The target was an ArnR1-like winged helix-turn-helix domain-containing protein from Archaea.

Target sequence: MSEKRRGKLEIIADILRSIQSKNGRIKPTHLLYKSNLSHAKLKEYIDVLMKKGMIEEKQEKGKKIFLMKELGYKFLLEFERIKEFSDSFGL

Starting minibinder sequence: MSRAKRIANKYLDIMNGYFEQLMAAKSTKEFNKIHGGIDFDKIQDDYRKELAKVMSPEEAARRAKRLIELYGGLFGVFLEMLEQKEAKAAQ

Predicted complex (target, then binder):
Amino acid sequence: MSEKRRGKLEIIADILRSIQSKNGRIKPTHLLYKSNLSHAKLKEYIDVLMKKGMIEEKQEKGKKIFLMKELGYKFLLEFERIKEFSDSFGL
Amino acid sequence: MSRAKRIANKYLDIMNGYFEQLMAAKSTKEFNKIHGGIDFDKIQDDYRKELAKVMSPEEAARRAKRLIELYGGLFGVFLEMLEQKEAKAAQ
Repeated sequence: MSEKRRGKLEIIADILRSIQSKNGRIKPTHLLYKSNLSHAKLKEYIDVLMKKGMIEEKQEKGKKIFLMKELGYKFLLEFERIKEFSDSFGL
Repeated sequence: MSRAKRIANKYLDIMNGYFEQLMAAKSTKEFNKIHGGIDFDKIQDDYRKELAKVMSPEEAARRAKRLIELYGGLFGVFLEMLEQKEAKAAQ
């Protein structure tokens, strides 16, 4: 299947999955590497995710980290169910 | 890619468009206005009819219903996010 440009839903899920893969906490520079987004674009998504309560920002020893919140985990769970459903048509 | 997968992707794109609108909602009032304007019954019926061209009518009906249920779960998380934000703002 030819690769489509990621939609907003997929980009959000990828960001949340990246944080989940790091045990629910990630440094901004590491997230930037994993997201395959420009710095400006990642900041836009991060701001939305924080406003929605999916992630939060915390300072640890003077360095910023992003933490996954309960609603972020719930969102990712629902997305994975949609992805599983979509993939079932490939059998 | 199978024809069933092509049909499924079409309706996933439709639902992802509504996901983007609902995610952008800034209040429960705005969310409910957008959500209430979506004819989910028509979307389900259209999807079922297209799927029935490539699978049994029973399987088409199950898959069409499943799509609406899965996105309903995702939309419910967004409504929960807005409700929590508004409950905190009311304190």

Every structure and binding outcome described here came from prediction, and none from measurement.

## Design 1: M81S

The replacement M81S, in helix 4 of the binder, was predicted to stabilize the complex greatly. Methionine had rested against target M54 and L71, whereas serine gave up those contacts and hydrogen-bonded to the backbone of target K52. A gain despite lost hydrophobic contact suggested that methionine had been too bulky for this site. The design became the baseline, the best sequence so far and the parent of the next.

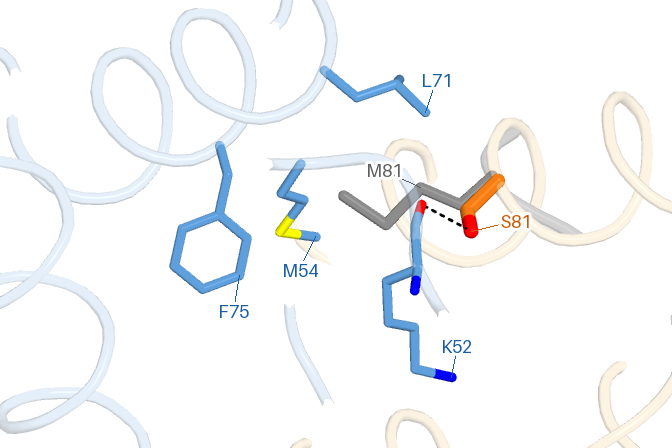
M81S beside target K52, M54, L71 and F75, with the old side chain in gray, the new one in orange and target residues in blue. Each close-up shows one of several predicted models, with close polar atoms joined by dashes; only those that persist from model to model count as bonds in the text.

## Design 2: V77E

V77E, one turn earlier in helix 4, brought a large predicted loss. Valine had lain against target K74 and F75, but the glutamate variant could not be placed reliably, so there were no new contacts to interpret. Burying a carboxylate beside an aromatic ring would plausibly have been costly, even with a lysine nearby. V77 was retained.

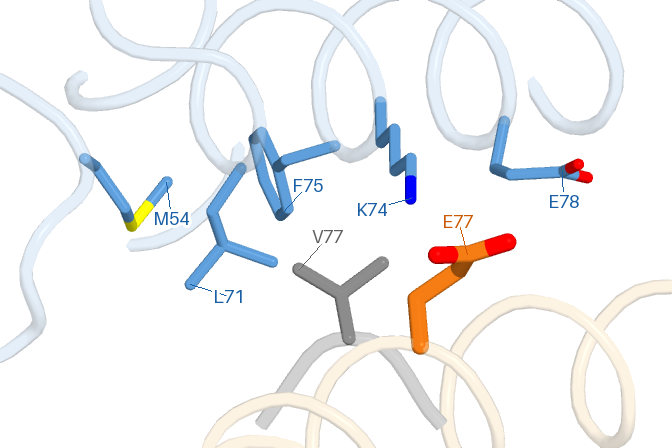
V77E with target M54, L71, K74, F75 and E78.

## Design 3: D13L

In helix 1, D13L was predicted to be neutral. Aspartate had been near the similarly charged target E3, while leucine formed no lasting contact with the target. Any repulsion between the acids had apparently mattered little, and the baseline stood.

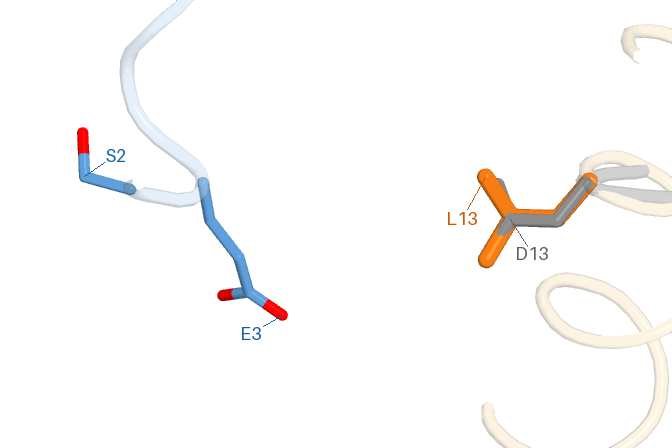
D13L near target S2 and E3.

## Design 4: Y47F

Predicted binding was improved by Y47F in helix 3. Tyrosine had only grazed target F85 and F89, whereas phenylalanine settled against F85. Binder K5 also gained contact with target G90 and L91, and binder N9 with target L91. Removing the hydroxyl probably let the ring fit this nonpolar surface better. Y47F joined M81S in the baseline.

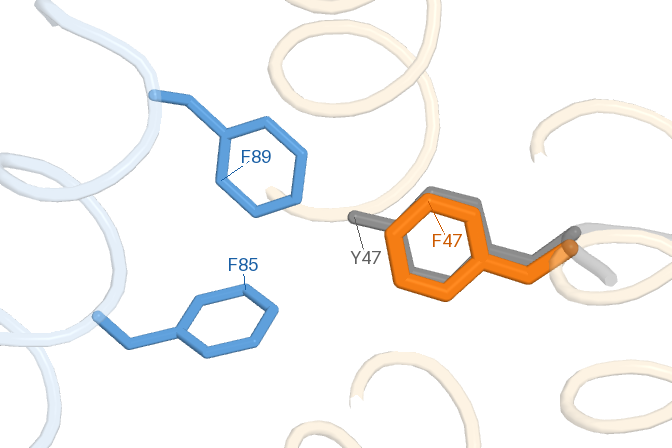
Y47F beside target F85 and F89.

## Design 5: M23F

M23F, in helix 1, left predicted binding unchanged. Methionine had contacted target I12, and phenylalanine extended that contact to target V48, K52, M54 and F75. The hydrogen bond from the binder backbone to target K52 persisted. Broader contact alone thus brought no predicted advantage, and the replacement was not adopted in this step.

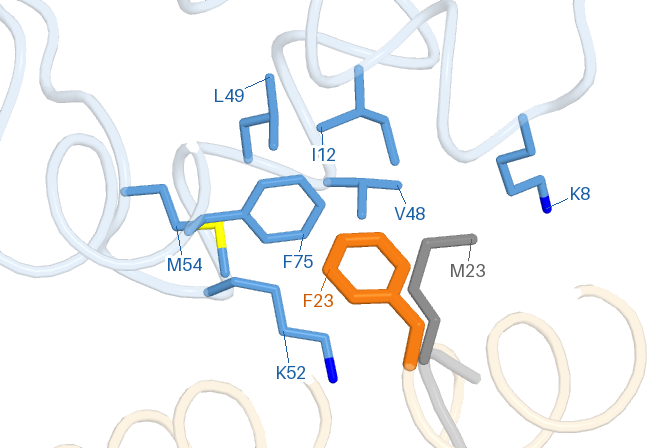
M23F among target I12, V48, K52, M54 and F75.

## Design 6: Y71I, G73N and V77L

Together, the helix 4 replacements Y71I, G73N and V77L were predicted to be deleterious. Binder I71 lost the contact that tyrosine had made with target I82. Binder N73 hydrogen-bonded to target E78, which glycine had hardly reached, and binder L77 met the same glutamate while still covering target K74 and F75. The loss at position 71 may have outweighed these additions, although no replacement was tested alone. All three were discarded.

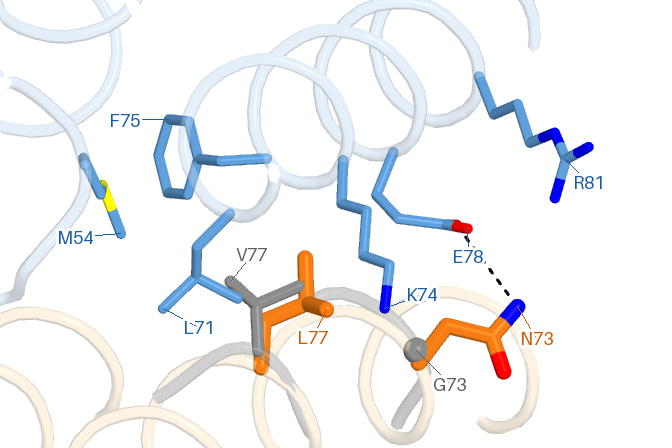
V77L and G73N with target K74, F75, E78 and R81.

## Design 7: R63K

R63K, in helix 4, gave neither a predicted gain nor a loss. Lysine leaned on target F89 just as arginine had. Both carry their charge at the end of an aliphatic chain, which was probably the part that suited the aromatic ring. The baseline kept R63.

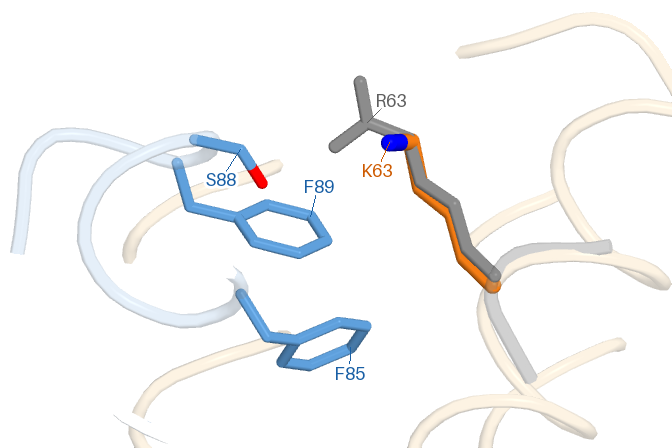
R63K beside target F85, S88 and F89.

## Design 8: K5S

The helix 1 replacement K5S was predicted to be neutral. Lysine had lain along G90 and L91 at the target's C-terminus, while serine instead hydrogen-bonded to the backbone of target F89. This end of the interface seemed to accept either arrangement, and K5 stayed.

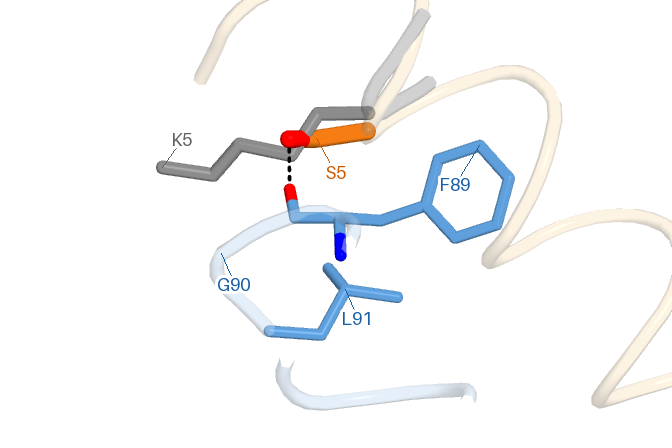
K5S with target F89, G90 and L91.

## Design 9: K5E, Y71V and Q84Y

Combining K5E in helix 1 with Y71V and Q84Y in helix 4 was predicted to destabilize the complex. Binder position 5 shifted from target G90 and L91 to F89 and G90. Binder V71 scarcely reached target I82, against which tyrosine had rested, and binder Y84 exchanged glutamine's contact with target L71 for a glancing one with target K69. A shorter residue at 71 again accompanied a loss, but its share could not be separated. The baseline was kept.

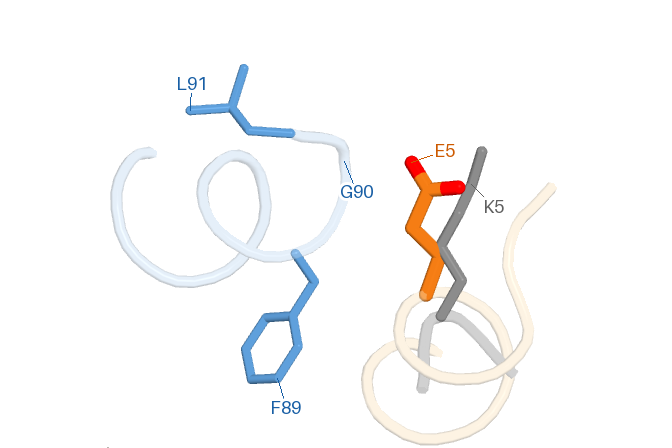
K5E near target F89, G90 and L91.

## Design 10: N9D, M23F and L74Y

Predicted binding was sharply reduced by N9D and M23F in helix 1 together with L74Y in helix 4. Binder D9 lost asparagine's contact with target L91, while binder F23 reached beyond target I12 to V48 and K52. At binder position 74, tyrosine still met target F75, E78 and I82 but traded target L9 for F79.

Because M23F alone had been neutral, suspicion fell on the other two replacements. A large ring with a polar tip may have fitted poorly where leucine had sat. The design was set aside.

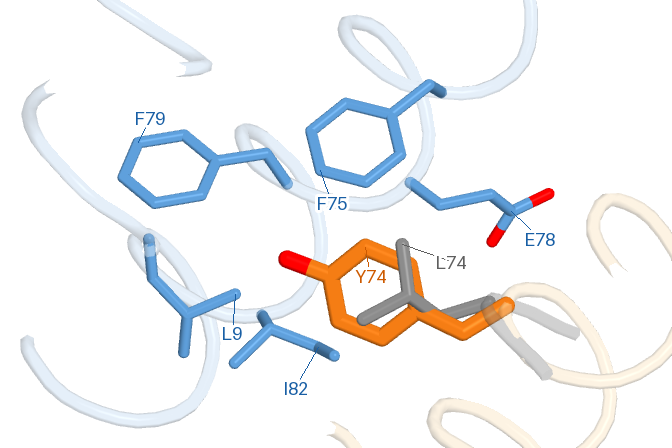
L74Y among target L9, F75, E78, F79 and I82.

## Design 11: S2I, M23F and R63L

S2I in the N-terminal loop, M23F in helix 1 and R63L in helix 4 left predicted binding unchanged. Neither residue at binder position 2 engaged the target consistently. Binder F23 again spread beyond target I12, to V48, K52 and M54, and binder L63 touched target F85 as well as F89. The added hydrophobic contact had no evident net value, so the baseline remained.

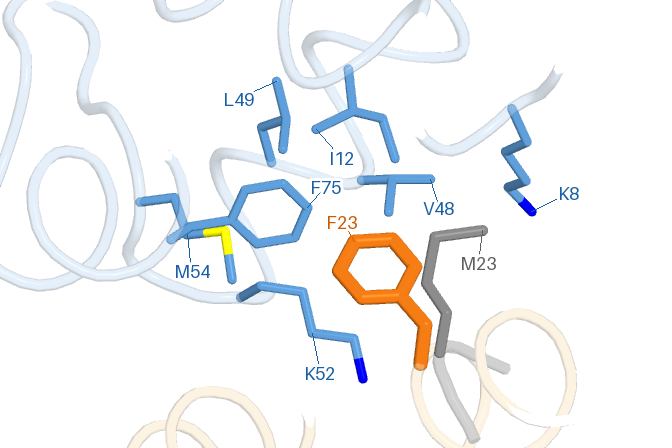
M23F with target I12, V48, K52 and M54.

## Design 12: S81A

S81A, in helix 4, was predicted to be neutral. Alanine could not form serine's hydrogen bond to the backbone of target K52 and simply rested against that residue. The bond therefore appeared dispensable, and the predicted gain in design 1 was more likely due to removing methionine's bulk. Serine was retained.

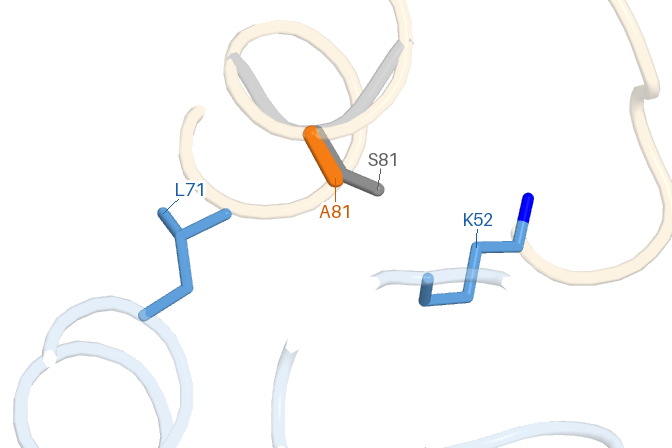
S81A beside target K52 and L71.

## Design 13: F47P, M55E and L74A

F47P in helix 3, M55E in the following loop and L74A in helix 4 were together predicted to be strongly deleterious. Binder P47 lost the ring's contact with target F85, and binder E55 lost methionine's faint contact with target F89. Where leucine had bridged target L9, F75, E78 and I82, binder A74 only brushed E78 and I82. Lost hydrophobic packing and proline's tendency to disrupt helices could both have contributed. None was carried forward.

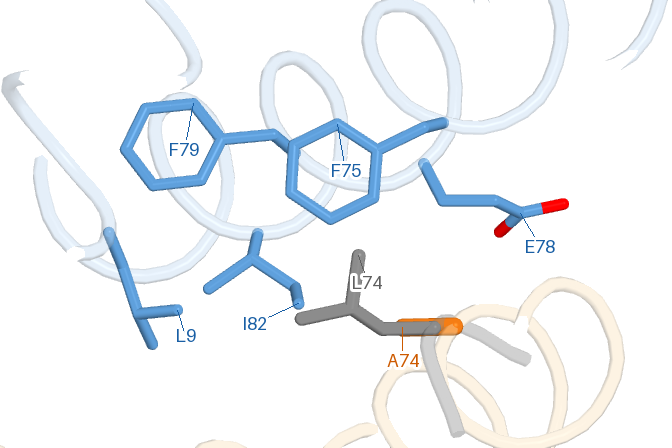
L74A among target L9, F75, E78 and I82.

## Design 14: A4I, F19A and M23F

The helix 1 replacements A4I, F19A and M23F produced a predicted gain. Binder I4 sat against target F89, which alanine had hardly reached. Binder F19 had covered target K8, L9 and F75, but A19 only skimmed L9. Binder F23 now reached target L9 as well as I12, V48, K52, M54 and F75. Binder E20 and F78 also gained contact with target L9, and E20 hydrogen-bonded to the backbone of target K8. Elsewhere, binder F47 and L51 lost contact with target F85 and F89, respectively.

M23F had brought no benefit while F19 lay one helical turn away, so removing one ring may have made room for the other. A4I could also have supplied the gain, since it was never tested separately. All three entered the baseline.

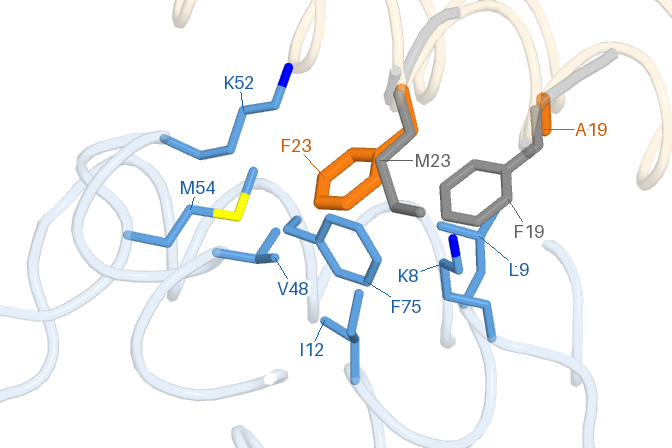
M23F and F19A with target K8, L9, I12, V48, K52, M54 and F75.

## Design 15: G73W

Predicted binding was unchanged by G73W in helix 4. Tryptophan lay against target E78, which glycine had only approached. There was evidently room for a large ring, but a charged neighbor probably offered it little hydrophobic reward. Glycine stayed.

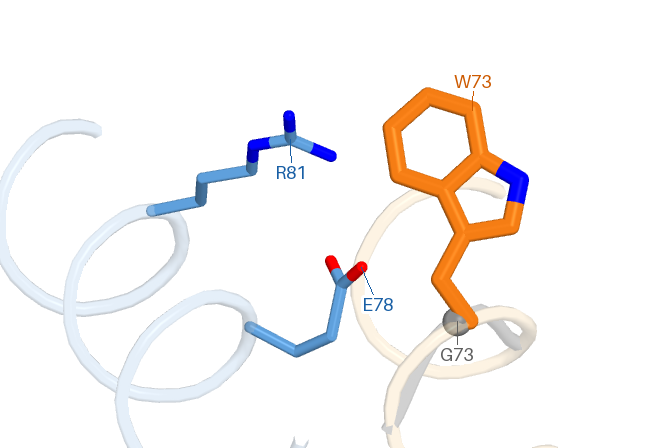
G73W beside target E78 and R81.

## Design 16: N9L, D45E and R66E

N9L in helix 1, D45E in helix 3 and R66E in helix 4 were jointly predicted to be neutral. Binder L9 preserved the contact with target L91, and neither acid at binder position 45 held onto the target. Binder E66 lay against target F85 as arginine had, suggesting that this contact relied on methylene groups more than on charge. The baseline was not altered.

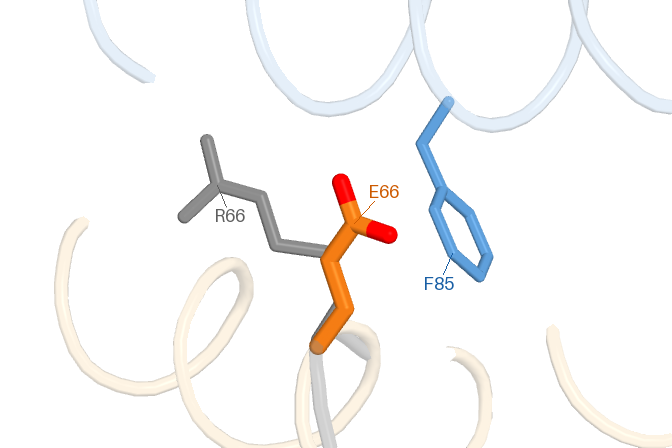
R66E beside target F85.

## Design 17: K5M

K5M, in helix 1, was predicted neither to stabilize nor to destabilize the complex. Methionine reproduced lysine's contacts with target G90 and L91. As with K5S, the positive charge appeared unnecessary, and the replacement was not kept.

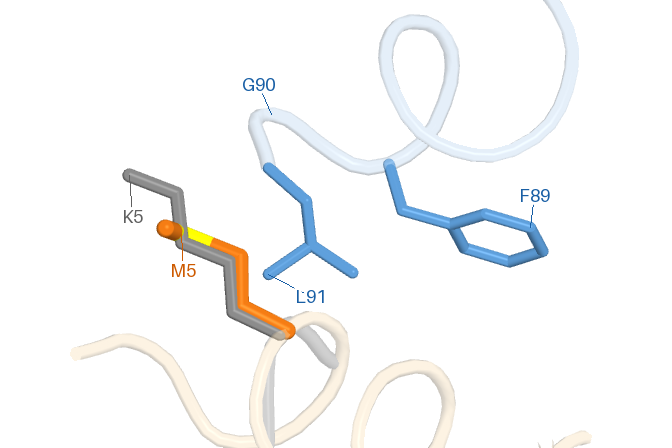
K5M with target F89, G90 and L91.

## Design 18: G72L

G72L, in helix 4, was predicted to be neutral. Neither glycine nor leucine made a persistent contact with the target, consistent with a position outside the interface. The baseline kept G72.

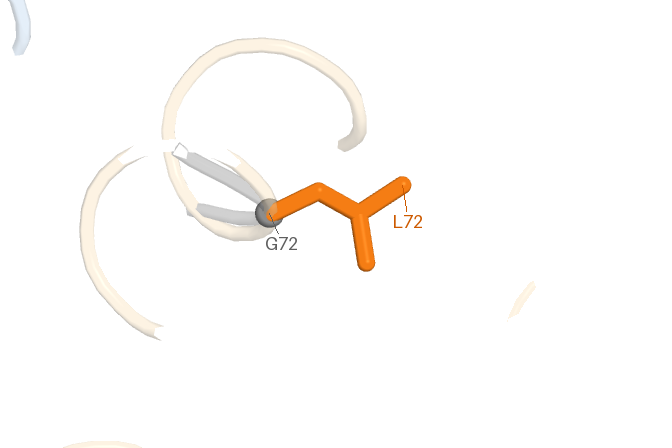
G72L, with no target residue near enough to be shown.

## What the predictions favored

The best design overall was design 14, which carried A4I, F19A, M23F, Y47F and M81S. Its predicted binding was greatly improved over the start, and its interface was modelled with confidence.

Final sequence: MSRIKRIANKYLDIMNGYAEQLFAAKSTKEFNKIHGGIDFDKIQDDFRKELAKVMSPEEAARRAKRLIELYGGLFGVFLESLEQKEAKAAQ

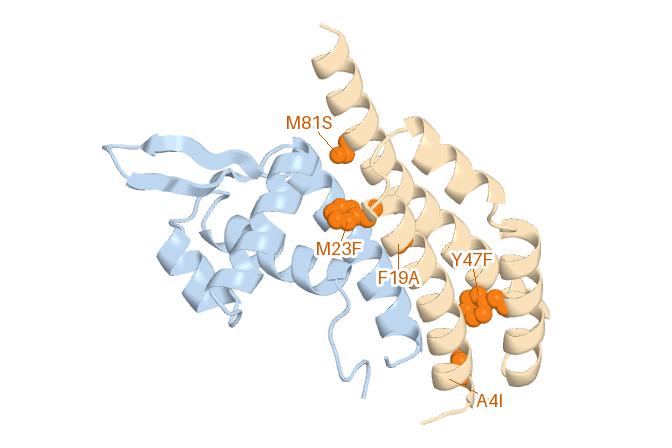
The final complex, with the target in pale blue, the binder in pale orange and side chains that differ from the start as orange spheres.

The predictions favored a largely hydrophobic face built from binder helices 1 and 4. In helix 4, L67, L70, Y71, L74, V77 and F78 covered the target surface around L9, F75, I82 and F85. In helix 1, I4 and A8 met target F89, while aromatic F23, paired with a small residue at 19, occupied the patch around target I12, V48 and M54. Polar contacts bordered this face, including hydrogen bonds from the binder backbone to target K52 and a salt bridge from binder E80 to target K74.

The clearest predicted preferences in the binder were a small side chain at 81, phenylalanine over tyrosine at 47, and nonpolar valine over glutamate at 77. Combined replacements suggested, less firmly, keeping leucine at 74 and tyrosine at 71. Positions 5, 13, 63, 72 and 73 each tolerated a single replacement without predicted benefit. The choices to avoid were methionine at 81 and an acid at 77, and probably also tyrosine or alanine at 74, a short branched residue at 71 and proline at 47.